# Mutating a minibinder against a bacterial stress-induced morphogen

Target, a bacterial stress-induced morphogen or one domain of it: MELKTRKERLQTILEEKFKPDVLEVFDKTEEHYGHSAYIQGGETHFKVKIRSEAFRGKKTLEIHRAIYSILEEELKSGLHALEIDAGGI

Starting 94-residue minibinder: QSKFEKLKDKVIKAVKNGASLKDIIEILSKFAEEIGNPKLIKLAKELKKMYEKPGSKEEFATEIIKIALKHEDDDEADELLEVLLSVVLIMISQ

Modelled complex:
């Protein structure tokens, strides 16, 4: 059975759900060295840049809620911070 | 202009004048008290408790959304959280 990184899992999940025109997933964990949630090599802090028609006309909270809802297992298993730069096309 | 849009304008102005996240949460807490909405007062207390934990603004933004997932179908809570999230995202971009 093939093991995937959190970055790869986020890419797969977001691609399947939102079919984005733009998707960039950045592991920001090492940029948060010294913060309380920091774990070296832990894949704990991410930034996602995503553009999808699914987000057209939606408020910021609505978009973030939609993204977080499909990432619940990741958020329970070590995804401590998810920065989102999202919008429609 | 709605009371939440006026609140958003007030907190954005405060951020531009150097207000901290603690200052913003206090503004939201006073707003909740002035309205007298018990659900908003409880939410503001929860937000203050979250701020007292060490962490980055990105971690705080994540906790805001986790709260929003628990409180779906509460329009005034969503409005308050929308204001706070908007401000936190501005602070992250600075």
């Amino acid at each position: 059975m093939e093991l995937k990184t959190r970055k790869e899992r986020l890419q797969t999940i977001l691609e399947e759900k939102f079919k984005p025109d733009v998707l960039e997933v950045f592991d920001k964990t090492e940029e948060h060295y010294g913060h309380s949630a920091y774990i070296q090599g832990g894949e704990t802090h991410f930034k996602v840049k995503i553009r999808s028609e699914a987000f057209r006309g939606k408020k910021t909270l609505e978009i973030h809620r939609a993204i977080y809802s499909i990432l619940e297992e990741e958020l329970k298993s070590g995804l401590h911070a998810l920065e989102i730069d999202a919008g429609g096309i | 202009q709605s009371k939440f849009e006026k609140l958003k304008d007030k907190v954005i102005k405060a951020v531009k004048n150097g207000a901290s996240l603690k200052d913003i949460i206090e503004i939201l807490s006073k707003f909740a008290e002035e309205i007298g909405n018990p659900k908003l007062i409880k939410l503001a207390k929860e937000l203050k408790k979250m701020y007292e934990k060490p962490g980055s603004k990105e971690e705080f933004a994540t906790e805001i959304i986790k709260i929003a997932l628990k409180h779906e179908d509460d329009d005034e809570a969503d409005e308050l959280l929308e204001v706070l999230l908007s401000v936190v995202l501005i602070m992250i971009s600075q």

The site centered on a target helix carrying Thr60, Leu61, His64, Arg65 and Tyr68, with strand residues His45 and Ala81 to Glu83 alongside and a loop around Ser36. The binder met it mainly through its fourth and fifth helices. All structures and binding effects described here came from computational prediction, not from experiments.

Each mutant was built on and compared with the baseline, the best design up to that point. Mutated residues always belong to the binder.

## Glu72Asp

Glu72, in a binder loop, only grazed target Arg65. The predicted consequence of shortening it was preserved binding, and the baseline stayed. Asp72 grazed the same arginine, so the acid's length seemed to matter little here.

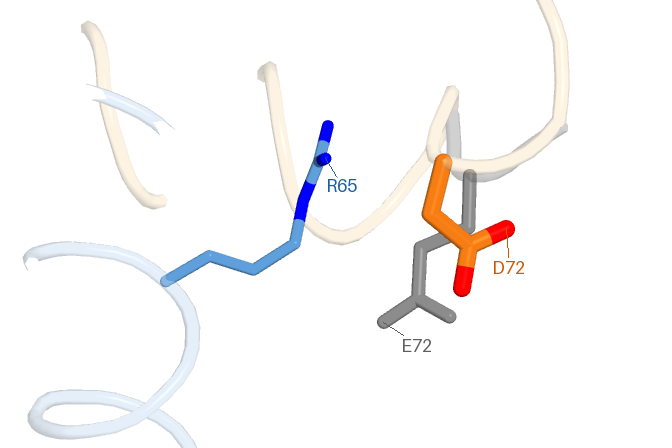
Glu72Asp beside target Arg65, with the old side chain in gray, the new one in orange and target residues in blue. Each close-up shows one of several predicted models, with close polar atoms joined by dashes; only those that persist from model to model count as bonds in the text.

## Ile65Val + Lys66Met + Leu89Asn

On helix 4, Ile65 lay against target His64 and Tyr68, and Lys66 against target Leu75. Leu89, on helix 5, brushed target Thr60 and His64. What these mutations did to modelled binding was weaken it, and they were dropped.

Val65 and Asn89 kept the old partners, while Met66 only skimmed target Tyr68 and Leu75. Thinner nonpolar packing may have been the cost, though no one mutation could be blamed.

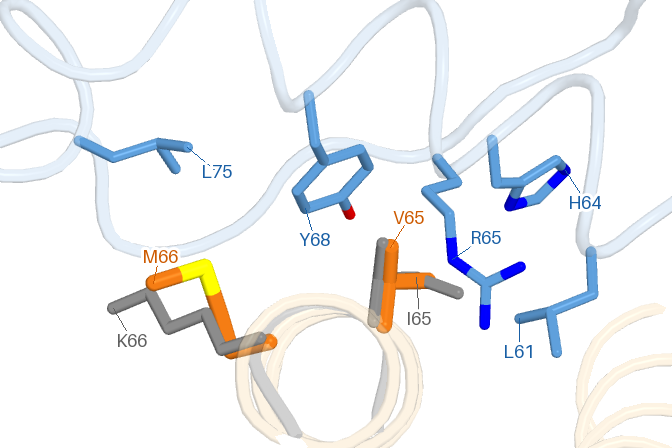
Ile65Val and Lys66Met with target Leu61, His64, Arg65, Tyr68 and Leu75.

## Thr62Lys + Glu82Asp

Thr62, on helix 4, sat against target Tyr68 and Ala81 and hydrogen-bonded to Tyr68 and the Leu82 backbone. Binder Glu82, on helix 5, touched target Thr60 and hydrogen-bonded to the backbone of Thr60 and Leu61. The pair appeared highly detrimental to predicted binding and was discarded.

Asp82 kept the backbone bonds, but Lys62 held only a contact with target Tyr68. The binder shifted, losing links to target Ser36, His45 and Glu83. A long lysine probably could not reproduce threonine's close polar fit, although it was not tested alone.

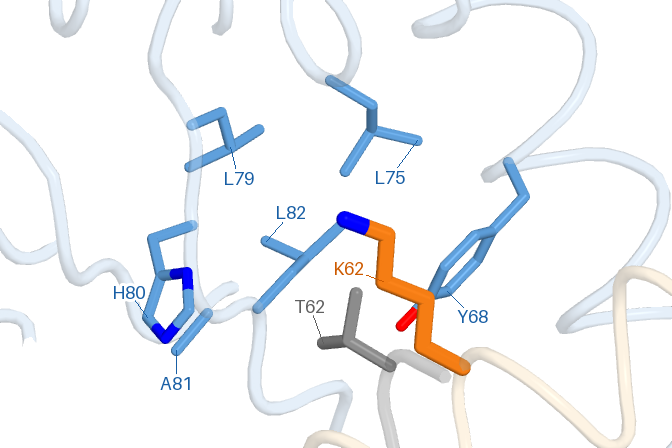
Thr62Lys among target Tyr68, Leu75, Leu79, His80, Ala81 and Leu82.

## Lys66Trp + Glu72Lys + Glu82Val

Lys66 rested on target Leu75, Glu72 was at the fringe of target Arg65, and Glu82 bonded to the target backbone at Thr60 and Leu61. Computed affinity following these mutations turned out far lower, so the baseline stood.

The binder could not be placed reliably, leaving no contacts to interpret. Tryptophan's bulk, a positive charge near the target arginine and valine's lack of a hydrogen-bonding side chain were all possible causes.

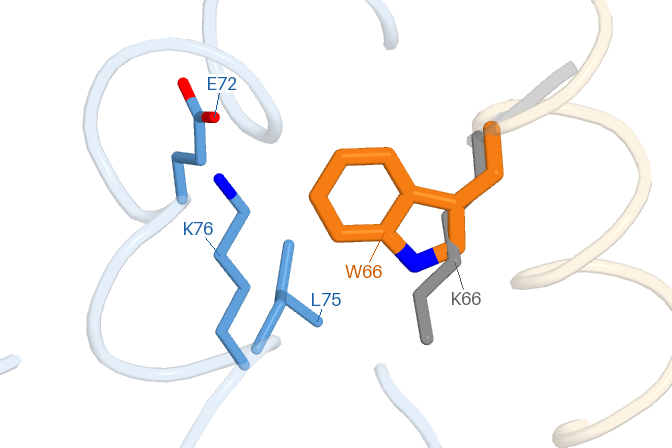
Lys66Trp with target Glu72, Leu75 and Lys76.

## Glu72Phe + Glu82Gly

These mutations removed the binder acid near target Arg65 and the one bonded to the backbone of target Thr60 and Leu61. Applied together, they yielded a binder predicted to match the baseline, which was retained.

Phe72 found no lasting partner, Gly82 merely brushed target Leu61, and binder Pro54 lost its backbone bond to target Ser36. An acid is well suited to the exposed amides at the start of a helix, yet Glu82 was dispensable here. The contacts did not explain why.

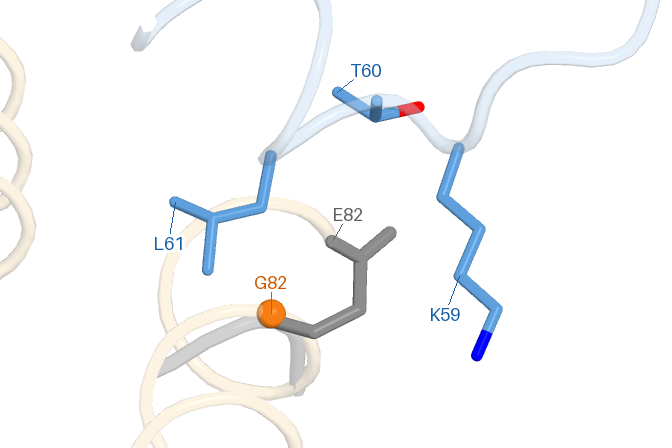
Glu82Gly beside target Lys59, Thr60 and Leu61.

## Glu58Leu + Glu59Leu + Glu82Gln

On helix 4, Glu58 pressed against the like-charged target Glu83, while Glu59 hydrogen-bonded to target His45 and touched Ala81. Glu82 bonded to the backbone of target Thr60 and Leu61. For predicted binding, this combination was strongly detrimental, and it was rejected.

Leu58 lay against target His32 and Ala81, Leu59 against His80, and binder Leu89 gained target His64. Gln82 kept the backbone bond to Leu61 but not to Thr60. The new nonpolar contacts apparently did not repay the lost polar ones, perhaps especially the bond to target His45.

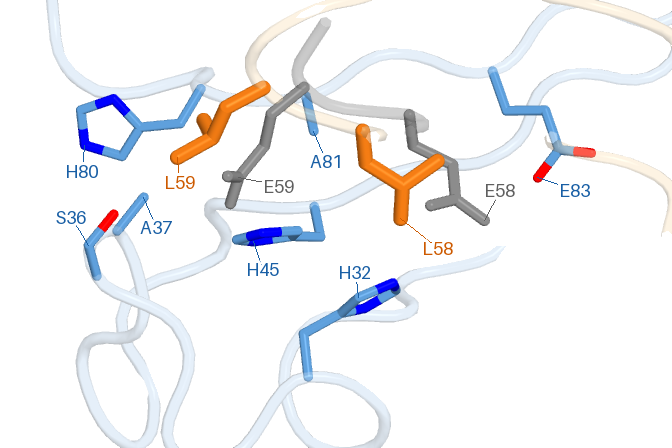
Glu58Leu and Glu59Leu with target His32, Ser36, Ala37, His45, His80, Ala81 and Glu83.

## Gly55Glu

Gly55, in the loop before helix 4, made only glancing contact with target Ser36. The consequence of Gly55Glu was strengthened binding in the model, and this mutant became the baseline.

Glu55 lay against target His35 and Ser36 and hydrogen-bonded to both the serine's side chain and its backbone. Binder Pro54 gave up its own bond to that serine, and Glu59 gained a contact with target His80. The carboxylate probably helped by reaching donors in the target loop that glycine could not.

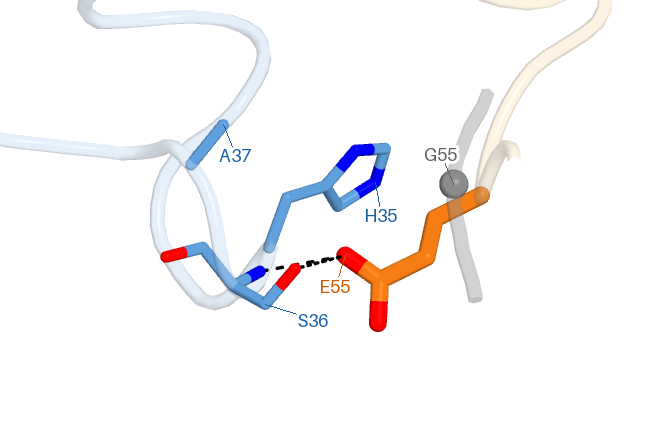
Gly55Glu beside target His35, Ser36 and Ala37.

## Ile65Met + Leu69Met + Asp73Glu

Ile65 touched target His64 and Tyr68, Leu69 on the same helix touched target Arg65, and loop residue Asp73 had no regular partner. What the mutations did to predicted binding was strengthen it, and all were carried forward.

Met65 spread across target Leu61, His64, Arg65 and Tyr68, Met69 covered Arg65, Tyr68 and Ser69, and Glu73 reached Arg65. Binder Leu81 gained target Leu61, while Glu59 lost its contact with target Ala81 and Glu82 its packing against target Leu61. Flexible methionines plausibly followed the helix surface better than branched side chains, but their share of the gain was not isolated.

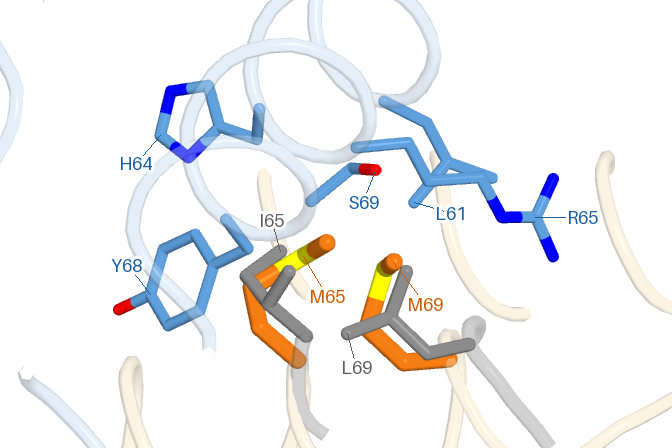
Ile65Met and Leu69Met along target Leu61, His64, Arg65, Tyr68 and Ser69.

## Thr62Phe + Asp78Glu

Thr62 hydrogen-bonded to target Tyr68 and the Leu82 backbone. Asp78, on helix 5, touched target Leu61 and formed a salt bridge with Arg65. The pair appeared severely detrimental to computed binding and was not kept.

Phe62 contacted target Tyr68, Leu75 and His80 without hydrogen bonds. Glu78 kept the salt bridge but left target Leu61, as did binder Leu81, and Glu59 lost target His80. Like the lysine mutant, this suggested that position 62 suited a small hydroxyl side chain, though again a second mutation was present.

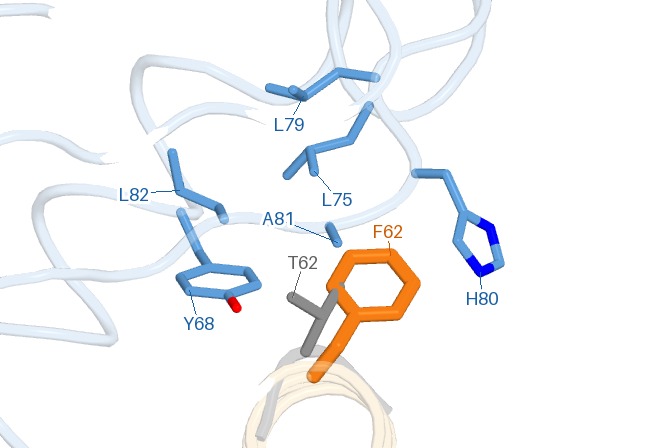
Thr62Phe among target Tyr68, Leu75, Leu79, His80, Ala81 and Leu82.

## Met65Arg + Ala68Met + Leu81Met

Met65 covered the target helix from Leu61 to Tyr68, the backbone of Ala68 hydrogen-bonded to target Arg65, and Leu81 leaned on target Leu61. Predicted affinity following these mutations turned out much lower, and the baseline was unchanged.

No trustworthy complex emerged. Arg65 on the binder may have been repelled by the target's own Arg65, or Met68 may have crowded a close approach between helices.

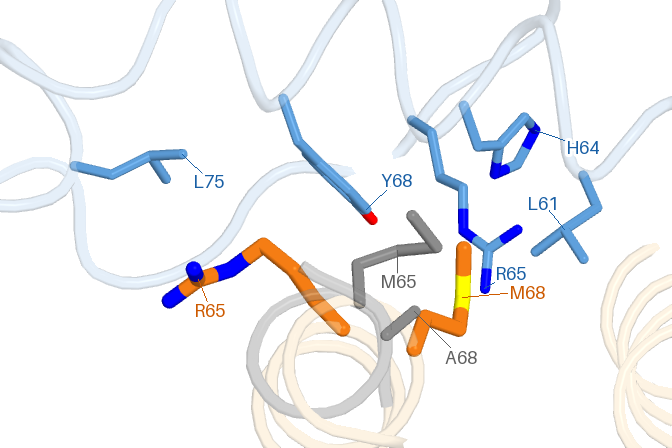
Met65Arg and Ala68Met with target Leu61, His64, Arg65, Tyr68 and Leu75.

## Glu58Pro

Glu58 sat against target Glu83, acid beside acid. Proline at this position yielded a binder modelled as equivalent to the baseline, and it was not adopted. Pro58 still touched Glu83. Since removing the charge brought no clear gain, the apparent repulsion was probably minor, or its relief was offset by a cost of proline.

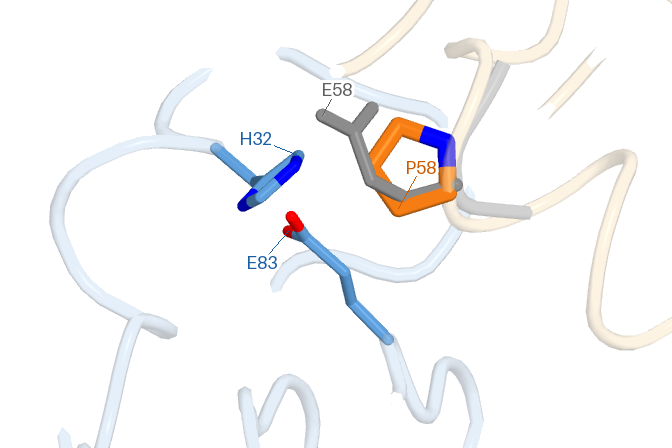
Glu58Pro beside target His32 and Glu83.

## Ala61Ile + Leu81Tyr + Leu85Pro

Ala61, on helix 4, just reached target Tyr68. On helix 5, Leu81 met target Leu61, and Leu85 nestled against target Thr60, Leu61 and His64. For expected binding, the set was very detrimental, and it was abandoned.

The prediction gave no dependable placement. Proline may have distorted helix 5 while removing a central leucine, and the larger side chains at 61 and 81 may not have fitted.

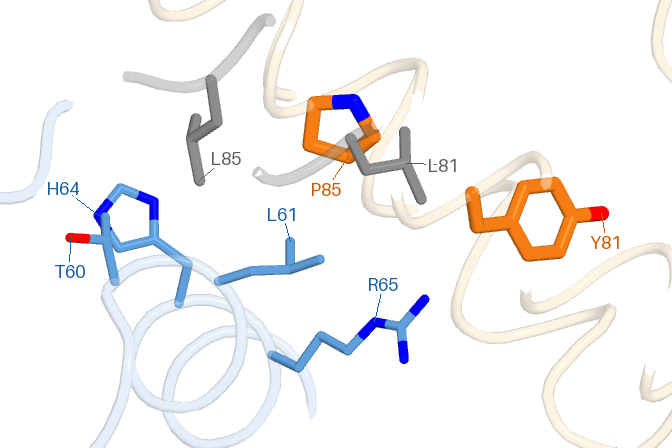
Leu81Tyr and Leu85Pro with target Thr60, Leu61, His64 and Arg65.

## Ala14Met + Ser86Val

Neither Ala14, on helix 1, nor Ser86, on helix 5, was in consistent contact with the target. The computed consequence of replacing them was strengthened binding, making this the new baseline.

Met14 remained off the interface and Val86 only grazed target Thr60, so the contacts did little to explain the gain. Better packing within the binder was one possibility.

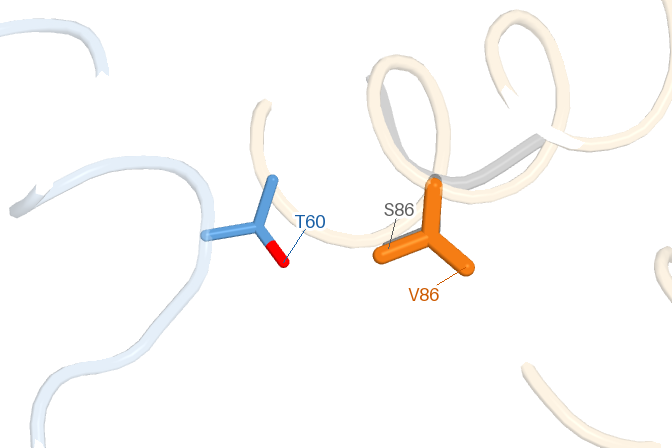
Ser86Val near target Thr60.

## Glu34Lys

Glu34, on helix 2, had no steady partner on the target. What the charge reversal did to predicted binding was leave it about as it was, and the baseline stayed. Lys34 was equally uninvolved, as expected for a position away from the site.

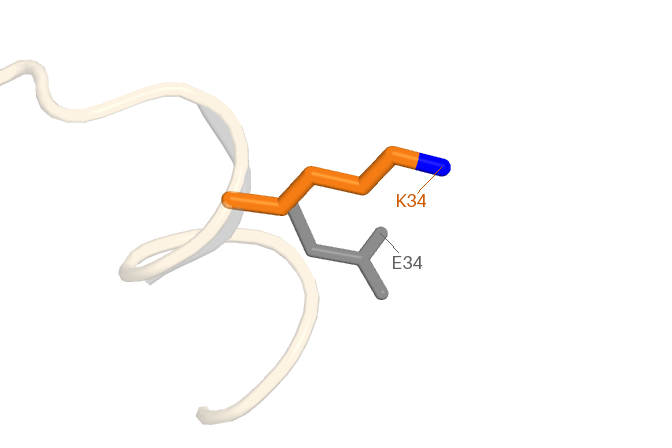
Glu34Lys, with no target residue near enough to be drawn.

## Glu73Asp + Leu81Pro

In this baseline, Glu73 no longer held a stable target contact, while Leu81 still rested on target Leu61. The mutations appeared strongly detrimental to modelled binding and were discarded.

Neither new residue engaged the target, and the binder moved. Binder Lys53, Glu59 and Thr62 gained contacts with target Ser36, Ala81 and His80, respectively. However, Glu55 lost target His35 and the Ser36 backbone, and Met65 lost target His64. Proline within helix 5 was the likelier cause, since earlier baselines had tolerated Asp73.

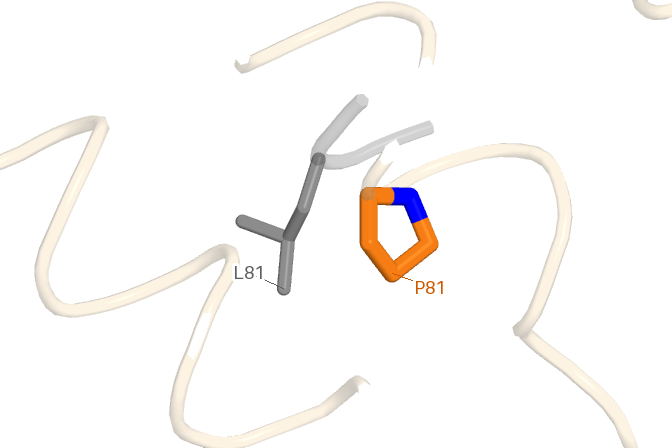
Leu81Pro, with the old binder overlaid on the new pose and no target residue near enough to be drawn.

## Glu58Leu + Glu59Arg + Leu89Ser

Glu58 touched target Glu83, Glu59 now hydrogen-bonded to target His35 and His45, and Leu89 skimmed target Thr60, His64 and Ile84. Affinity following these mutations was predicted to be lower, and they were dropped.

Leu58 met target His32 and Glu83, Arg59 bonded to target His80 instead, and Ser89 lost contact. Binder Ile92 gained target Glu83, but Glu55 lost target His35 and the Ser36 backbone. As with Leu59, giving up the acid's bond to His45 may have contributed, although both mutants also carried Leu58.

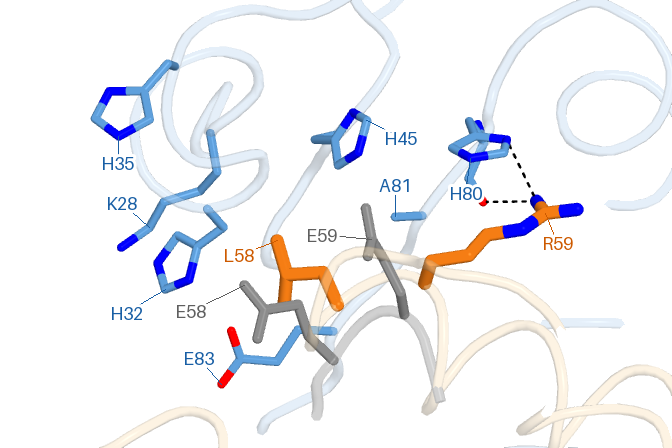
Glu58Leu and Glu59Arg with target Lys28, His32, His35, His45, His80, Ala81 and Glu83.

## Glu79Asp

Glu79, on helix 5, formed a salt bridge with target Lys59. The mutation yielded a binder predicted to be on a par with the baseline, which remained in place. Asp79 kept the bridge, probably because the flexible lysine could accommodate either acid.

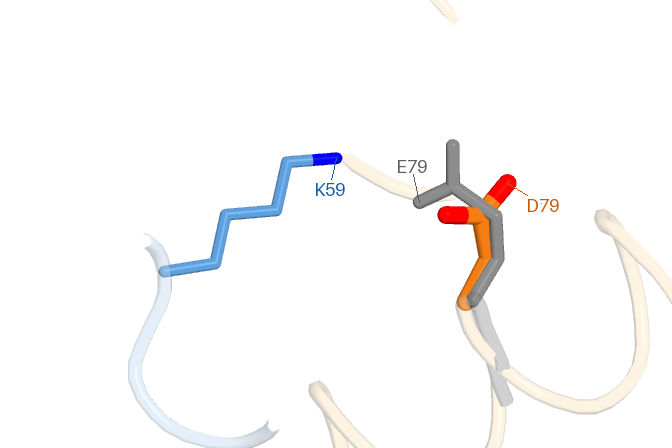
Glu79Asp beside target Lys59.

## Glu58Arg + Glu82Val

Glu58 lay beside target Glu83. Glu82 touched target Lys59, Thr60 and Leu61 and bonded to the backbone of the latter two. For computed binding, the pair was highly detrimental and was rejected.

Arg58 formed salt bridges with target Glu31 and Glu83, but Val82 scarcely reached target Leu61, and binder Glu55 lost its hold on target His35 and Ser36. Because a Gly82 mutant had been tolerated, the missing bonds at 82 were an incomplete explanation. Valine's branching may have fitted poorly, or Arg58 may have drawn the binder away from the target loop.

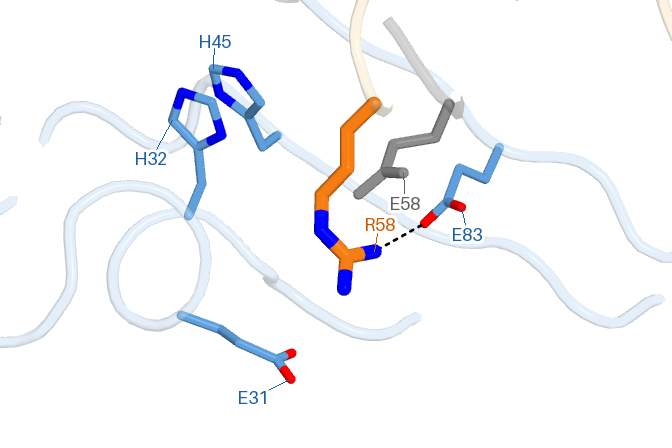
Glu58Arg with target Glu31, His32, His45 and Glu83.

## The final design and what the target favored

The best design carried Ala14Met + Gly55Glu + Ile65Met + Leu69Met + Asp73Glu + Ser86Val. It was predicted to bind far better than the start, with a confidently modelled interface.

Final sequence: QSKFEKLKDKVIKMVKNGASLKDIIEILSKFAEEIGNPKLIKLAKELKKMYEKPESKEEFATEIMKIAMKHEEDDEADELLEVLLVVVLIMISQ

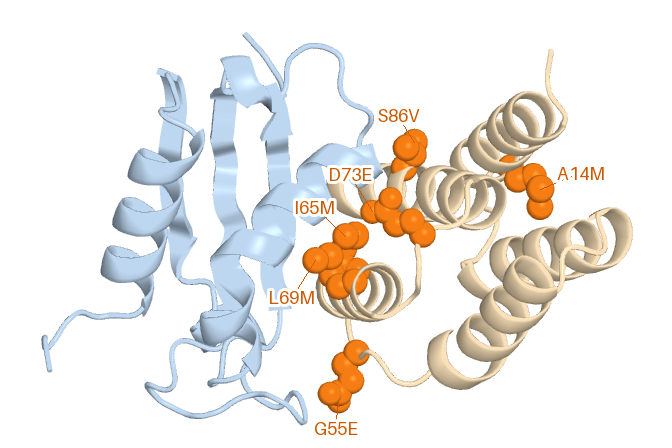
The whole final complex, with the target in pale blue, the binder in pale orange and side chains that differ from the start as orange spheres.

The predictions favored nonpolar coverage of the target helix from Thr60 to Ser69, supplied by flexible methionines at binder positions 65 and 69 and leucines at 81 and 85. Beside them, they favored a small Thr62 bonding to target Tyr68 and the Leu82 backbone, and they retained Ala68, whose backbone met target Arg65.

Acids held the edges. Binder Glu55, the only mutation shown to help on its own, engaged target His35 and Ser36. Glu59 bonded to target His35 and His45, Asp78 paired with target Arg65, and either acid at 79 paired with target Lys59. Binder Glu82 capped the target helix, though one mutant did as well without it. Positions 34, 58 and 72 each tolerated a substitution.

The predictions disfavored mutants with proline in helix 5, large residues at 62, arginine at 65, valine at 82, or leucine or arginine at 59. These were all tested alongside other mutations, so each remained a warning rather than an isolated effect. New contacts, even salt bridges, did not raise predicted affinity in mutants that also lost their hold on the target's His35 and Ser36 loop.